Q: What surface of the target does the binder cover?

A: A largely helical face of a MarR family winged helix-turn-helix transcriptional regulator from Paenibacillus, mixing hydrophobic and charged side chains. All structures and outcomes here are computed from models, not measured.

Q: The target sequence is: MSTDHKPDMPQINRALIEQIRENSARAVLFHQAIADEYGLNATDHKCLMFLSQGEGEGVTAGQLAELTGLTTGAVTSIIDRLEKAGFARREKDPNDRRKVIVRAIPEQVARIGERFRSIQDNTLKLLSRYSEQELQVILDFLQASNQMSMDEIERIHGKD

The starting binder is: MKMTKEEFMKELFEEAREIAGEDLFVVNLMIPYLMSQSPDDELFTEKDLKAYLSYLKMVVKALQ

Modelled complex:
């Protein structure tokens, strides 16, 4: 029993605060690791989103430049990277052989989804280690923590 | 009409429920990842929203 000396805060509270910090830092590293696995930067991802429009009908490089606000030269470089990474391909327009359409490759885009399905499975396994009562406490804490963060953001924007 | 990243993310979560079906958890994990790839000060349009939703729909369809 550790009651003969009062520290700043209980040991369990200190451990929880450390793990909250650790969890936040790990989330950042996790997202970066996913992006690094696929070799895509921020503008590559944004272009890939636009290439997925209309059930994957595709767009020209000129249309992609208009949609993104990027130069045609920048868009061409992005398309080259997406093709090299396997996320997109250039195809000829069946109605105009001189026109090149860029399309997302659905099965390659699905590889990112499969990563998150794996994360889902591992998360469910982790949750299964706890009782329903324990999970309810964890859920309450996470919900309260989320609300606290929202309140702090509002205070920062209002400069209270 | 432009949205902040926070406004866009809220709208994206809300609308993505319609397309997620049984893959809602996958979609909910993907949205923070996709947002992590955008600058914090980026502004988003309705065209962006449609593009992101189409991408998520493509992923969900391909996972089936």
């Amino acid at each position: 029993m550790s009651t003969d000396h009062k520290p700043d805060m209980p040991q369990i509270n200190r451990a929880l605060i450390e793990q909250i910090r650790e969890n936040s830092a790990r989330a950042v590293l996790f997202h970066q690791a996913i992006a690094d696995e696929y070799g895509l930067n921020a503008t590559d991802h944004k272009c890939l989103m636009f290439l997925s429009q209309g059930e994957g009908e595709g767009v020209t490089a000129g249309q992609l430049a208009e949609l993104t606000g990027l130069t045609t030269g920048a868009v061409t470089s992005i398309i080259d990277r997406l093709e090299k990474a396997g996320f997109a391909r250039r195809e000829k327009d069946p109605n105009d052989r001189r026109k090149v359409i860029v399309r997302a490759i659905p099965e390659q885009v699905a590889r990112i989804g499969e990563r998150f399905r794996s994360i889902q499975d591992n998360t469910l396994k982790l949750l299964s280690r706890y009782s329903e009562q324990e999970l309810q406490v964890i859920l309450d804490f996470l919900q309260a923590s989320n609300q606290m963060s929202m309140d702090e953001i509002e205070r920062i924007h209002g400069k209270d | 009409m432009k949205m902040t990243k926070e406004e866009f993310m809220k709208e994206l979560f809300e609308e993505a429920r319609e397309i997620a079906g049984e893959d809602l958890f996958v979609v909910n994990l993907m949205i923070p990842y996709l947002m992590s790839q955008s600058p914090d000060d980026e502004l988003f349009t309705e065209k962006d929203l449609k593009a992101y939703l189409s991408y998520l729909k493509m992923v969900v369809k391909a996972l089936q």

Each step makes substitutions in the parent, the best binder so far. What comes of Pro32→Glu/Gln37→Asn/Met58→Ile? In helix 2, Pro32 grazes target His31 and Gln37 meets His45; in helix 3, Met58 spans target Ser52, Ala104, Pro106 and Val109.

A: Predicted affinity decreases sharply. Asn37 shifts to target Ala42, and Ile58 keeps only Val109, perhaps lacking methionine's flexible reach.

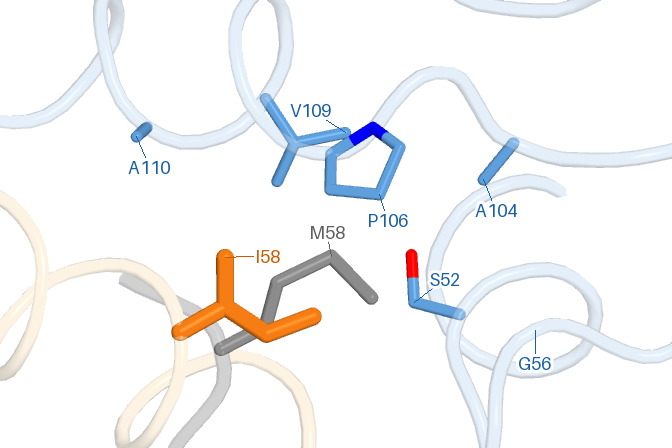
Met58→Ile near target Ser52, Ala104, Pro106 and Val109, with old side chains gray, new ones orange and target residues blue. In every panel, a dashed line is a polar contact in that particular model; the description keeps to bonds found in a majority of the models.

Q: And Leu34→Phe/Ala51→Val/Tyr55→His? All contact target Met49; Ala51 also meets Phe50, and Tyr55 meets Leu48, Ser52 and Val109.

A: The modelled interface deteriorates. Val51 adds target Gln53. His55 hydrogen-bonds to Ser52 but loses Leu48 and Val109, probably a poor trade in a hydrophobic patch.

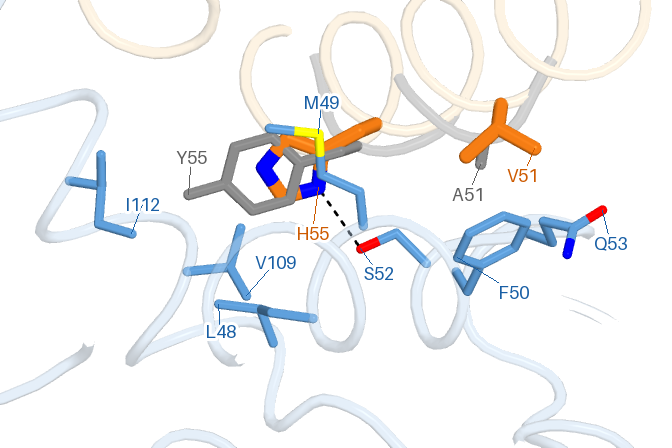
Tyr55→His and Ala51→Val near target Met49, Phe50 and Ser52.

Q: What about Asp48→Ser/Ala51→Arg/Leu63→Tyr? Asp48 brushes target Phe50, Ala51 faces Met49 and Phe50, and Leu63 lies along Gly113, Glu114 and Arg117.

A: The calculation strongly disfavors it and cannot place the binder reliably. The larger arginine and tyrosine may crowd the interface.

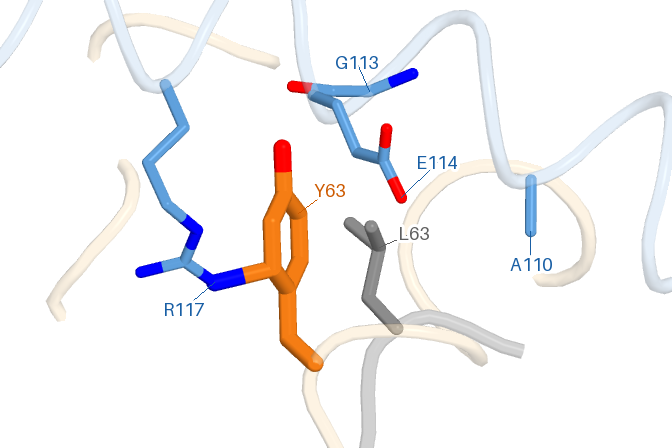
The site of Leu63→Tyr, by target Gly113, Glu114 and Arg117.

Q: Next is Asp23→Asn/Ser54→Thr/Tyr55→Val. Loop residue Asp23 forms a salt bridge with target Arg117, Ser54 touches Gln53, and Tyr55 covers the Met49 patch.

A: Predicted affinity decreases. The bridge disappears, Thr54 makes only glancing contacts, and Val55 retains just target Met49. Valine seems too short to cover the patch.

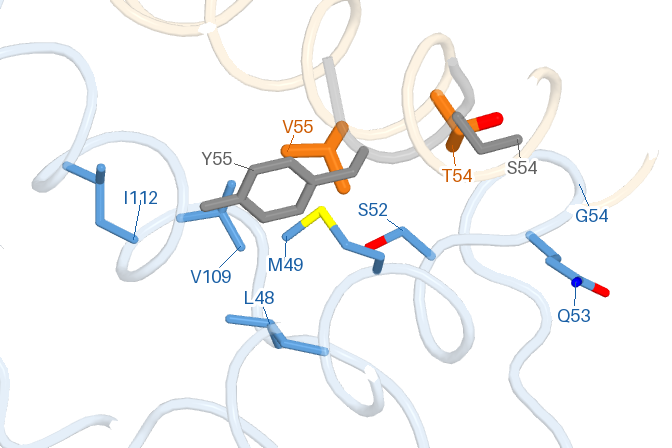
Tyr55→Val and Ser54→Thr near target Met49, Ser52 and Gln53.

Q: How does Leu34→Phe/Glu42→Asp/Asp48→His fare? Leu34 contacts target Met49, loop residue Glu42 pairs with Lys46, and Asp48 skims Phe50.

A: It is disfavored by the calculation. Asp42 keeps the bridge and His48 settles against target Phe50. Phe34 reaches target His45 while binder Gln37 loses it, so the ring may displace its neighbor.

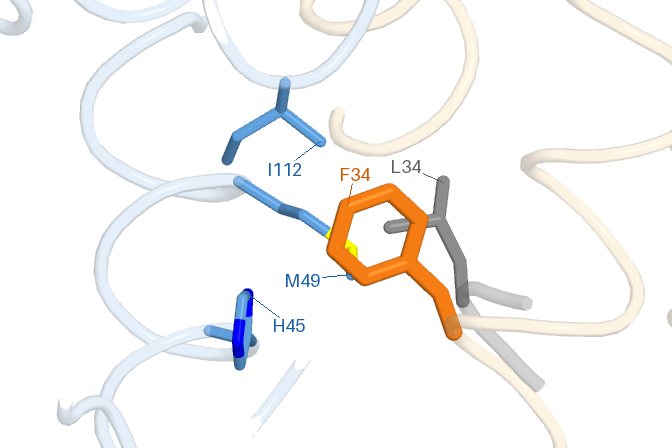
Leu34→Phe near target His45 and Met49.

Q: And Ser36→Ala/Glu42→Pro/Leu63→Ser? Ser36 touches target His31, Glu42 bridges to Lys46, and Leu63 lines the Gly113 to Arg117 stretch.

A: The modelled interface deteriorates. Ala36 keeps its contact, but Pro42 loses the bridge and Ser63 holds only a hydrogen bond to target Arg117. Either loss could matter.

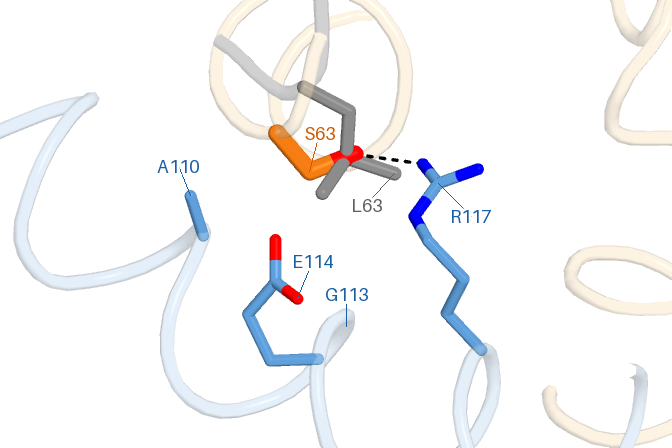
Leu63→Ser near target Gly113, Glu114 and Arg117.

Q: What about Met1→Gly/Asp23→Tyr/Ser38→Gln? Of these loop residues, only Asp23 has a steady partner, target Arg117.

A: Predicted affinity increases, making this the parent. Tyr23 hydrogen-bonds to target Arg117, and Gln38 to the backbone of Ala42. Glutamine's extra length plausibly supplies a new anchor, though its contribution is not isolated.

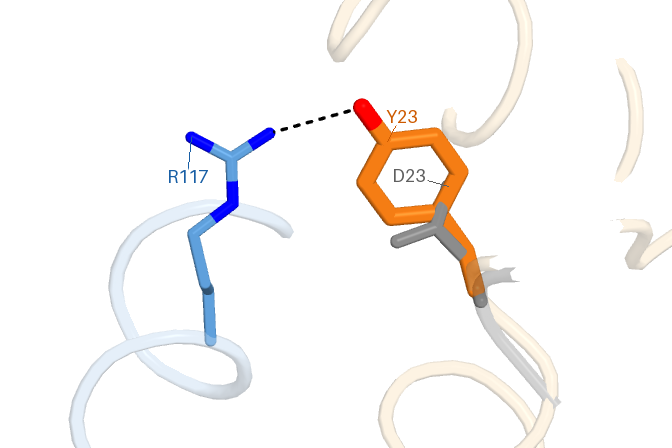
Asp23→Tyr near target Arg117.

Q: Next is Tyr33→Pro/Ser54→His/Ala62→Val. Tyr33 nestles among target His31, Ile34, Ala35 and Phe116 and hydrogen-bonds to His45; Ser54 grazes Ser52 and Gln53; Ala62 meets Ala110.

A: The modelled interface deteriorates badly, although Val62 extends its contacts. Pro33 touches only target Ala35 and Tyr38. Proline removes the ring and lacks a backbone NH, so it probably also distorts helix 2.

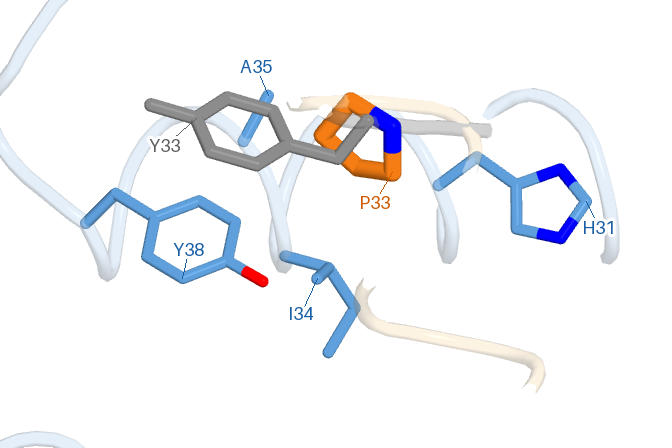
Tyr33→Pro near target His31, Ile34, Ala35 and Tyr38, with the old binder superimposed on the new pose.

Q: And Gln37→Pro/Ala51→Ile/Tyr55→Gln? Gln37 rests against target His45, Ala51 against Met49, Phe50 and Gln53, and Tyr55 in the Met49 patch.

A: This is heavily disfavored by the calculation, with no dependable binding arrangement. A helix-breaking proline and a polar amide replacing a ring are both plausible causes.

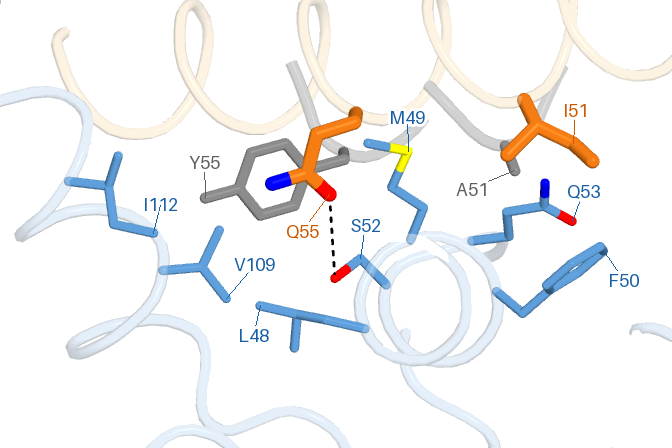
The sites of Tyr55→Gln and Ala51→Ile, by target Leu48, Met49 and Phe50.

Q: How about Leu24→Glu/Phe25→Gln/Asp48→Glu? Leu24 has no lasting target contact, Phe25 meets target Gln120, and Asp48 now pairs with Lys46.

A: The modelled interface improves, and these are carried forward. Gln25 keeps target Gln120. Glu48 retains the bridge while lying against Lys46 and Phe50, which its extra methylene may allow. Binder Tyr33 and Tyr55 lose target His45 and Val109, respectively.

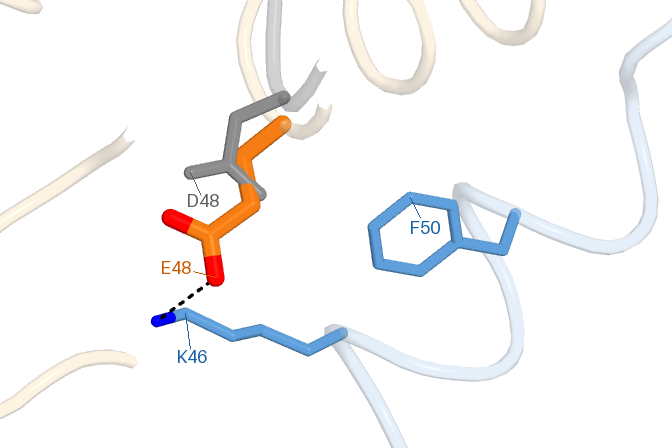
Asp48→Glu near target Lys46 and Phe50.

Q: What of Gln25→Ala/Lys47→Arg/Tyr55→Arg? Gln25 contacts target Gln120, Lys47 brushes Phe50, Gln53 and Leu67, and Tyr55 covers Leu48, Met49 and Ser52.

A: Predicted affinity decreases steeply. Ala25 keeps target Gln120 and Arg47 leans on Phe50 and Leu67. Arg55 sits against Met49 and Val109, where a charge is likely costly.

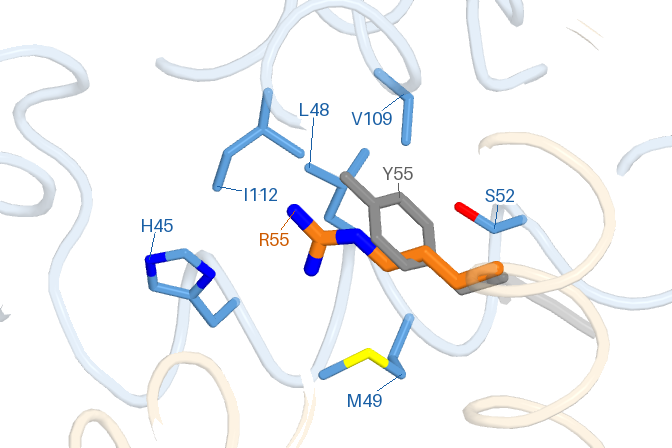
Tyr55→Arg near target Leu48, Met49 and Val109.

Q: And Met30→Ile/Gln38→Asp/Met58→Tyr? Met30 touches target Phe116, Gln38 bonds to Ala42's backbone, and Met58 meets Ser52, Ala104 and Val109.

A: The calculation disfavors it by a wide margin. Ile30 keeps target Phe116, Asp38 trades the backbone bond for a bridge to Lys46, and Tyr58 swaps Ala104 for Gly56 and Pro106. Other helix 3 contacts vanish, suggesting that the rigid ring fits poorly.

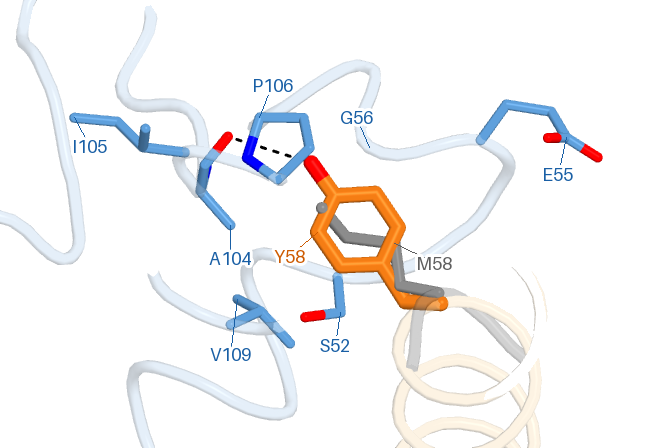
Met58→Tyr near target Ser52, Gly56, Pro106 and Val109.

Q: Next is Phe44→Val/Glu48→Tyr/Lys57→Arg. Loop residue Phe44 touches target Lys46, Glu48 pairs with that lysine, and Lys57 skims Glu55.

A: The modelled interface deteriorates greatly. Val44 loses contact, Tyr48 offers a hydrogen bond instead of a salt bridge, and binder Gln38 releases target Ala42. The network around target Lys46 appears weakened.

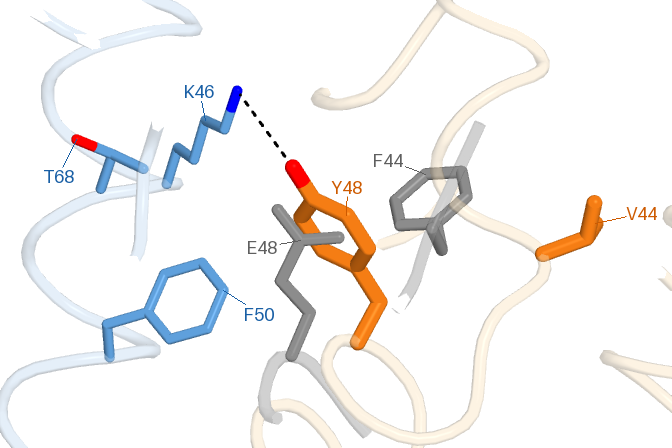
Glu48→Tyr and Phe44→Val near target Lys46 and Phe50.

Q: What about Phe44→Arg/Ser54→Asp/Tyr55→Ile? Phe44 adjoins target Lys46, Ser54 meets Ser52 and Gln53, and Tyr55 covers the Met49 patch.

A: Predicted affinity decreases drastically, and the binder's placement is uncertain. Arg44 might repel target Lys46, and isoleucine may not substitute for a broad ring.

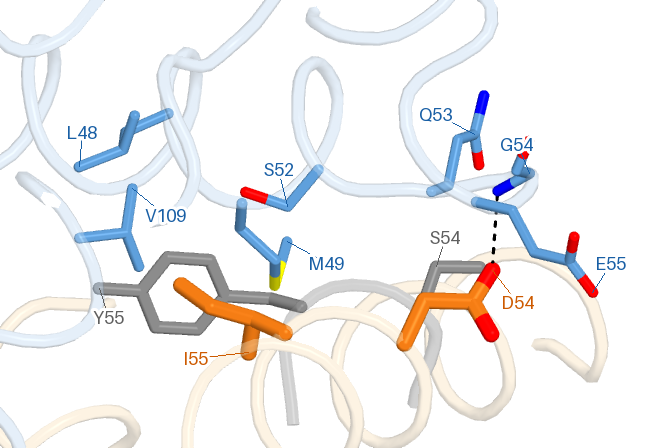
The sites of Tyr55→Ile and Ser54→Asp, by target Met49, Ser52 and Gln53.

Q: And Leu29→Tyr/Met30→Phe/Ser54→Ala? Leu29 contacts target Ile119 and Gln120, Met30 meets Phe116, and Ser54 touches Ser52 and Gln53.

A: It is strongly disfavored by the calculation. Tyr29 hydrogen-bonds to target Thr123 and Phe30 adds Ile112, while Ala54 loses Ser52. The contacts do not explain so large a drop.

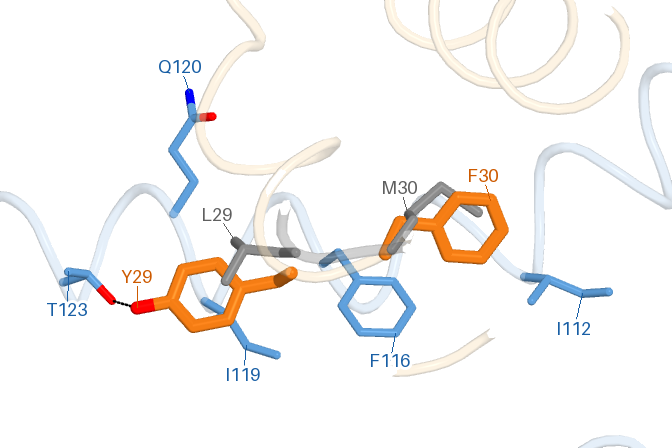
Leu29→Tyr and Met30→Phe near target Ile112, Phe116 and Thr123.

Q: How does Leu34→Ile/Gln37→Trp/Tyr55→Phe do? Leu34 touches target Met49, Gln37 hydrogen-bonds to His45, and Tyr55 covers Leu48, Met49 and Ser52.

A: Predicted affinity decreases. Ile34 keeps target Met49 and Phe55 adds Val109. Trp37 spreads over His31, Gln32, Ala35, Ala42 and His45 without that hydrogen bond. Its bulk may explain why binder Ser36 loses a contact and Gln38 its backbone bond.

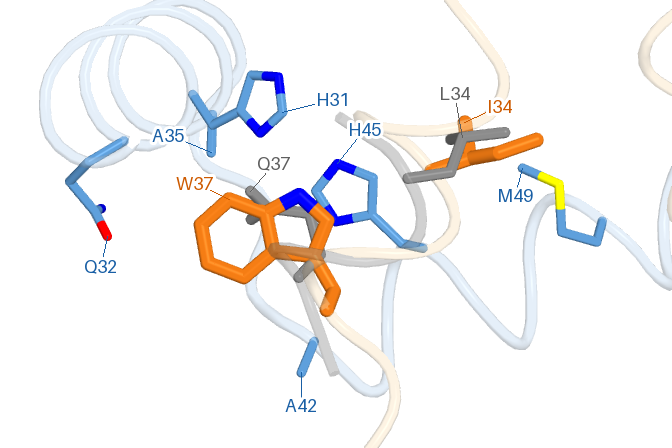
Gln37→Trp and Leu34→Ile near target His31, His45 and Met49.

Q: And Ile19→Phe/Tyr23→Asn/Tyr55→Phe? Ile19, in helix 1, has no steady target partner, Tyr23 now only grazes target Arg117, and Tyr55 sits as before.

A: The modelled interface improves, so these are kept. Phe19 stays off the target and Asn23 still grazes Arg117. Phe55 adds target Val109, and binder Tyr33 regains its hydrogen bond to His45. Phenylalanine plausibly suits this hydrophobic patch, but it also appears in the previous, disfavored step, so the credit is uncertain.

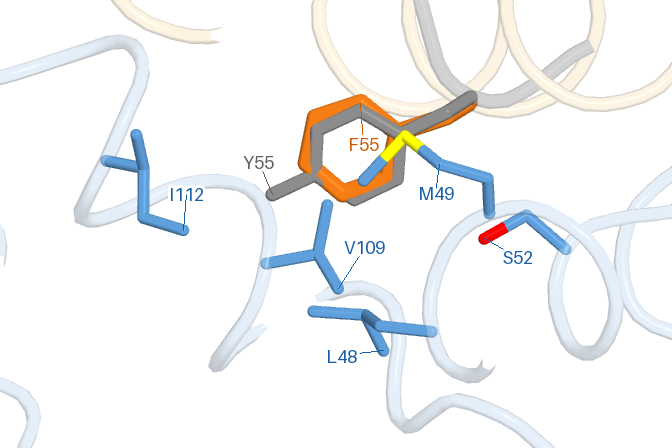
Tyr55→Phe near target Leu48, Met49, Ser52 and Val109.

Q: Which design is best overall?

A: This last one, with a confidently modelled interface and predicted affinity far above the start. Its net changes are Met1→Gly/Ile19→Phe/Asp23→Asn/Leu24→Glu/Phe25→Gln/Ser38→Gln/Asp48→Glu/Tyr55→Phe.

Its sequence is: GKMTKEEFMKELFEEAREFAGENEQVVNLMIPYLMSQQPDDELFTEKELKAYLSFLKMVVKALQ

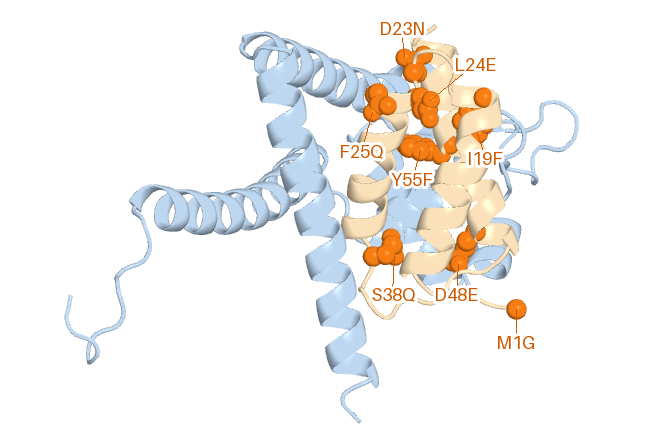
The final complex, with the target pale blue, the binder pale orange and side chains differing from the start as orange spheres.

Q: What does this target want from a binder?

A: Every step combines substitutions, so preferences are inferred. The predictions favor binder Tyr33 beside target His45, and phenylalanine or tyrosine at binder position 55 over target Leu48, Met49 and Val109. They favor aliphatic binder residues at 26, 29 and 30 around target Phe116, with Leu34 and a small Ala51 against Met49, flexible Met58 near Pro106, and Leu63 along Gly113. Among polar contacts, they favor binder Gln37 at target His45, Gln38 reaching Ala42's backbone, and glutamates at binder positions 42 and 48 facing target Lys46.

They disfavor designs with new prolines in helix 2, small, polar or charged residues at binder position 55, added bulk at 29, 30, 34, 37 or 51, or replacements for binder Phe44 and Met58.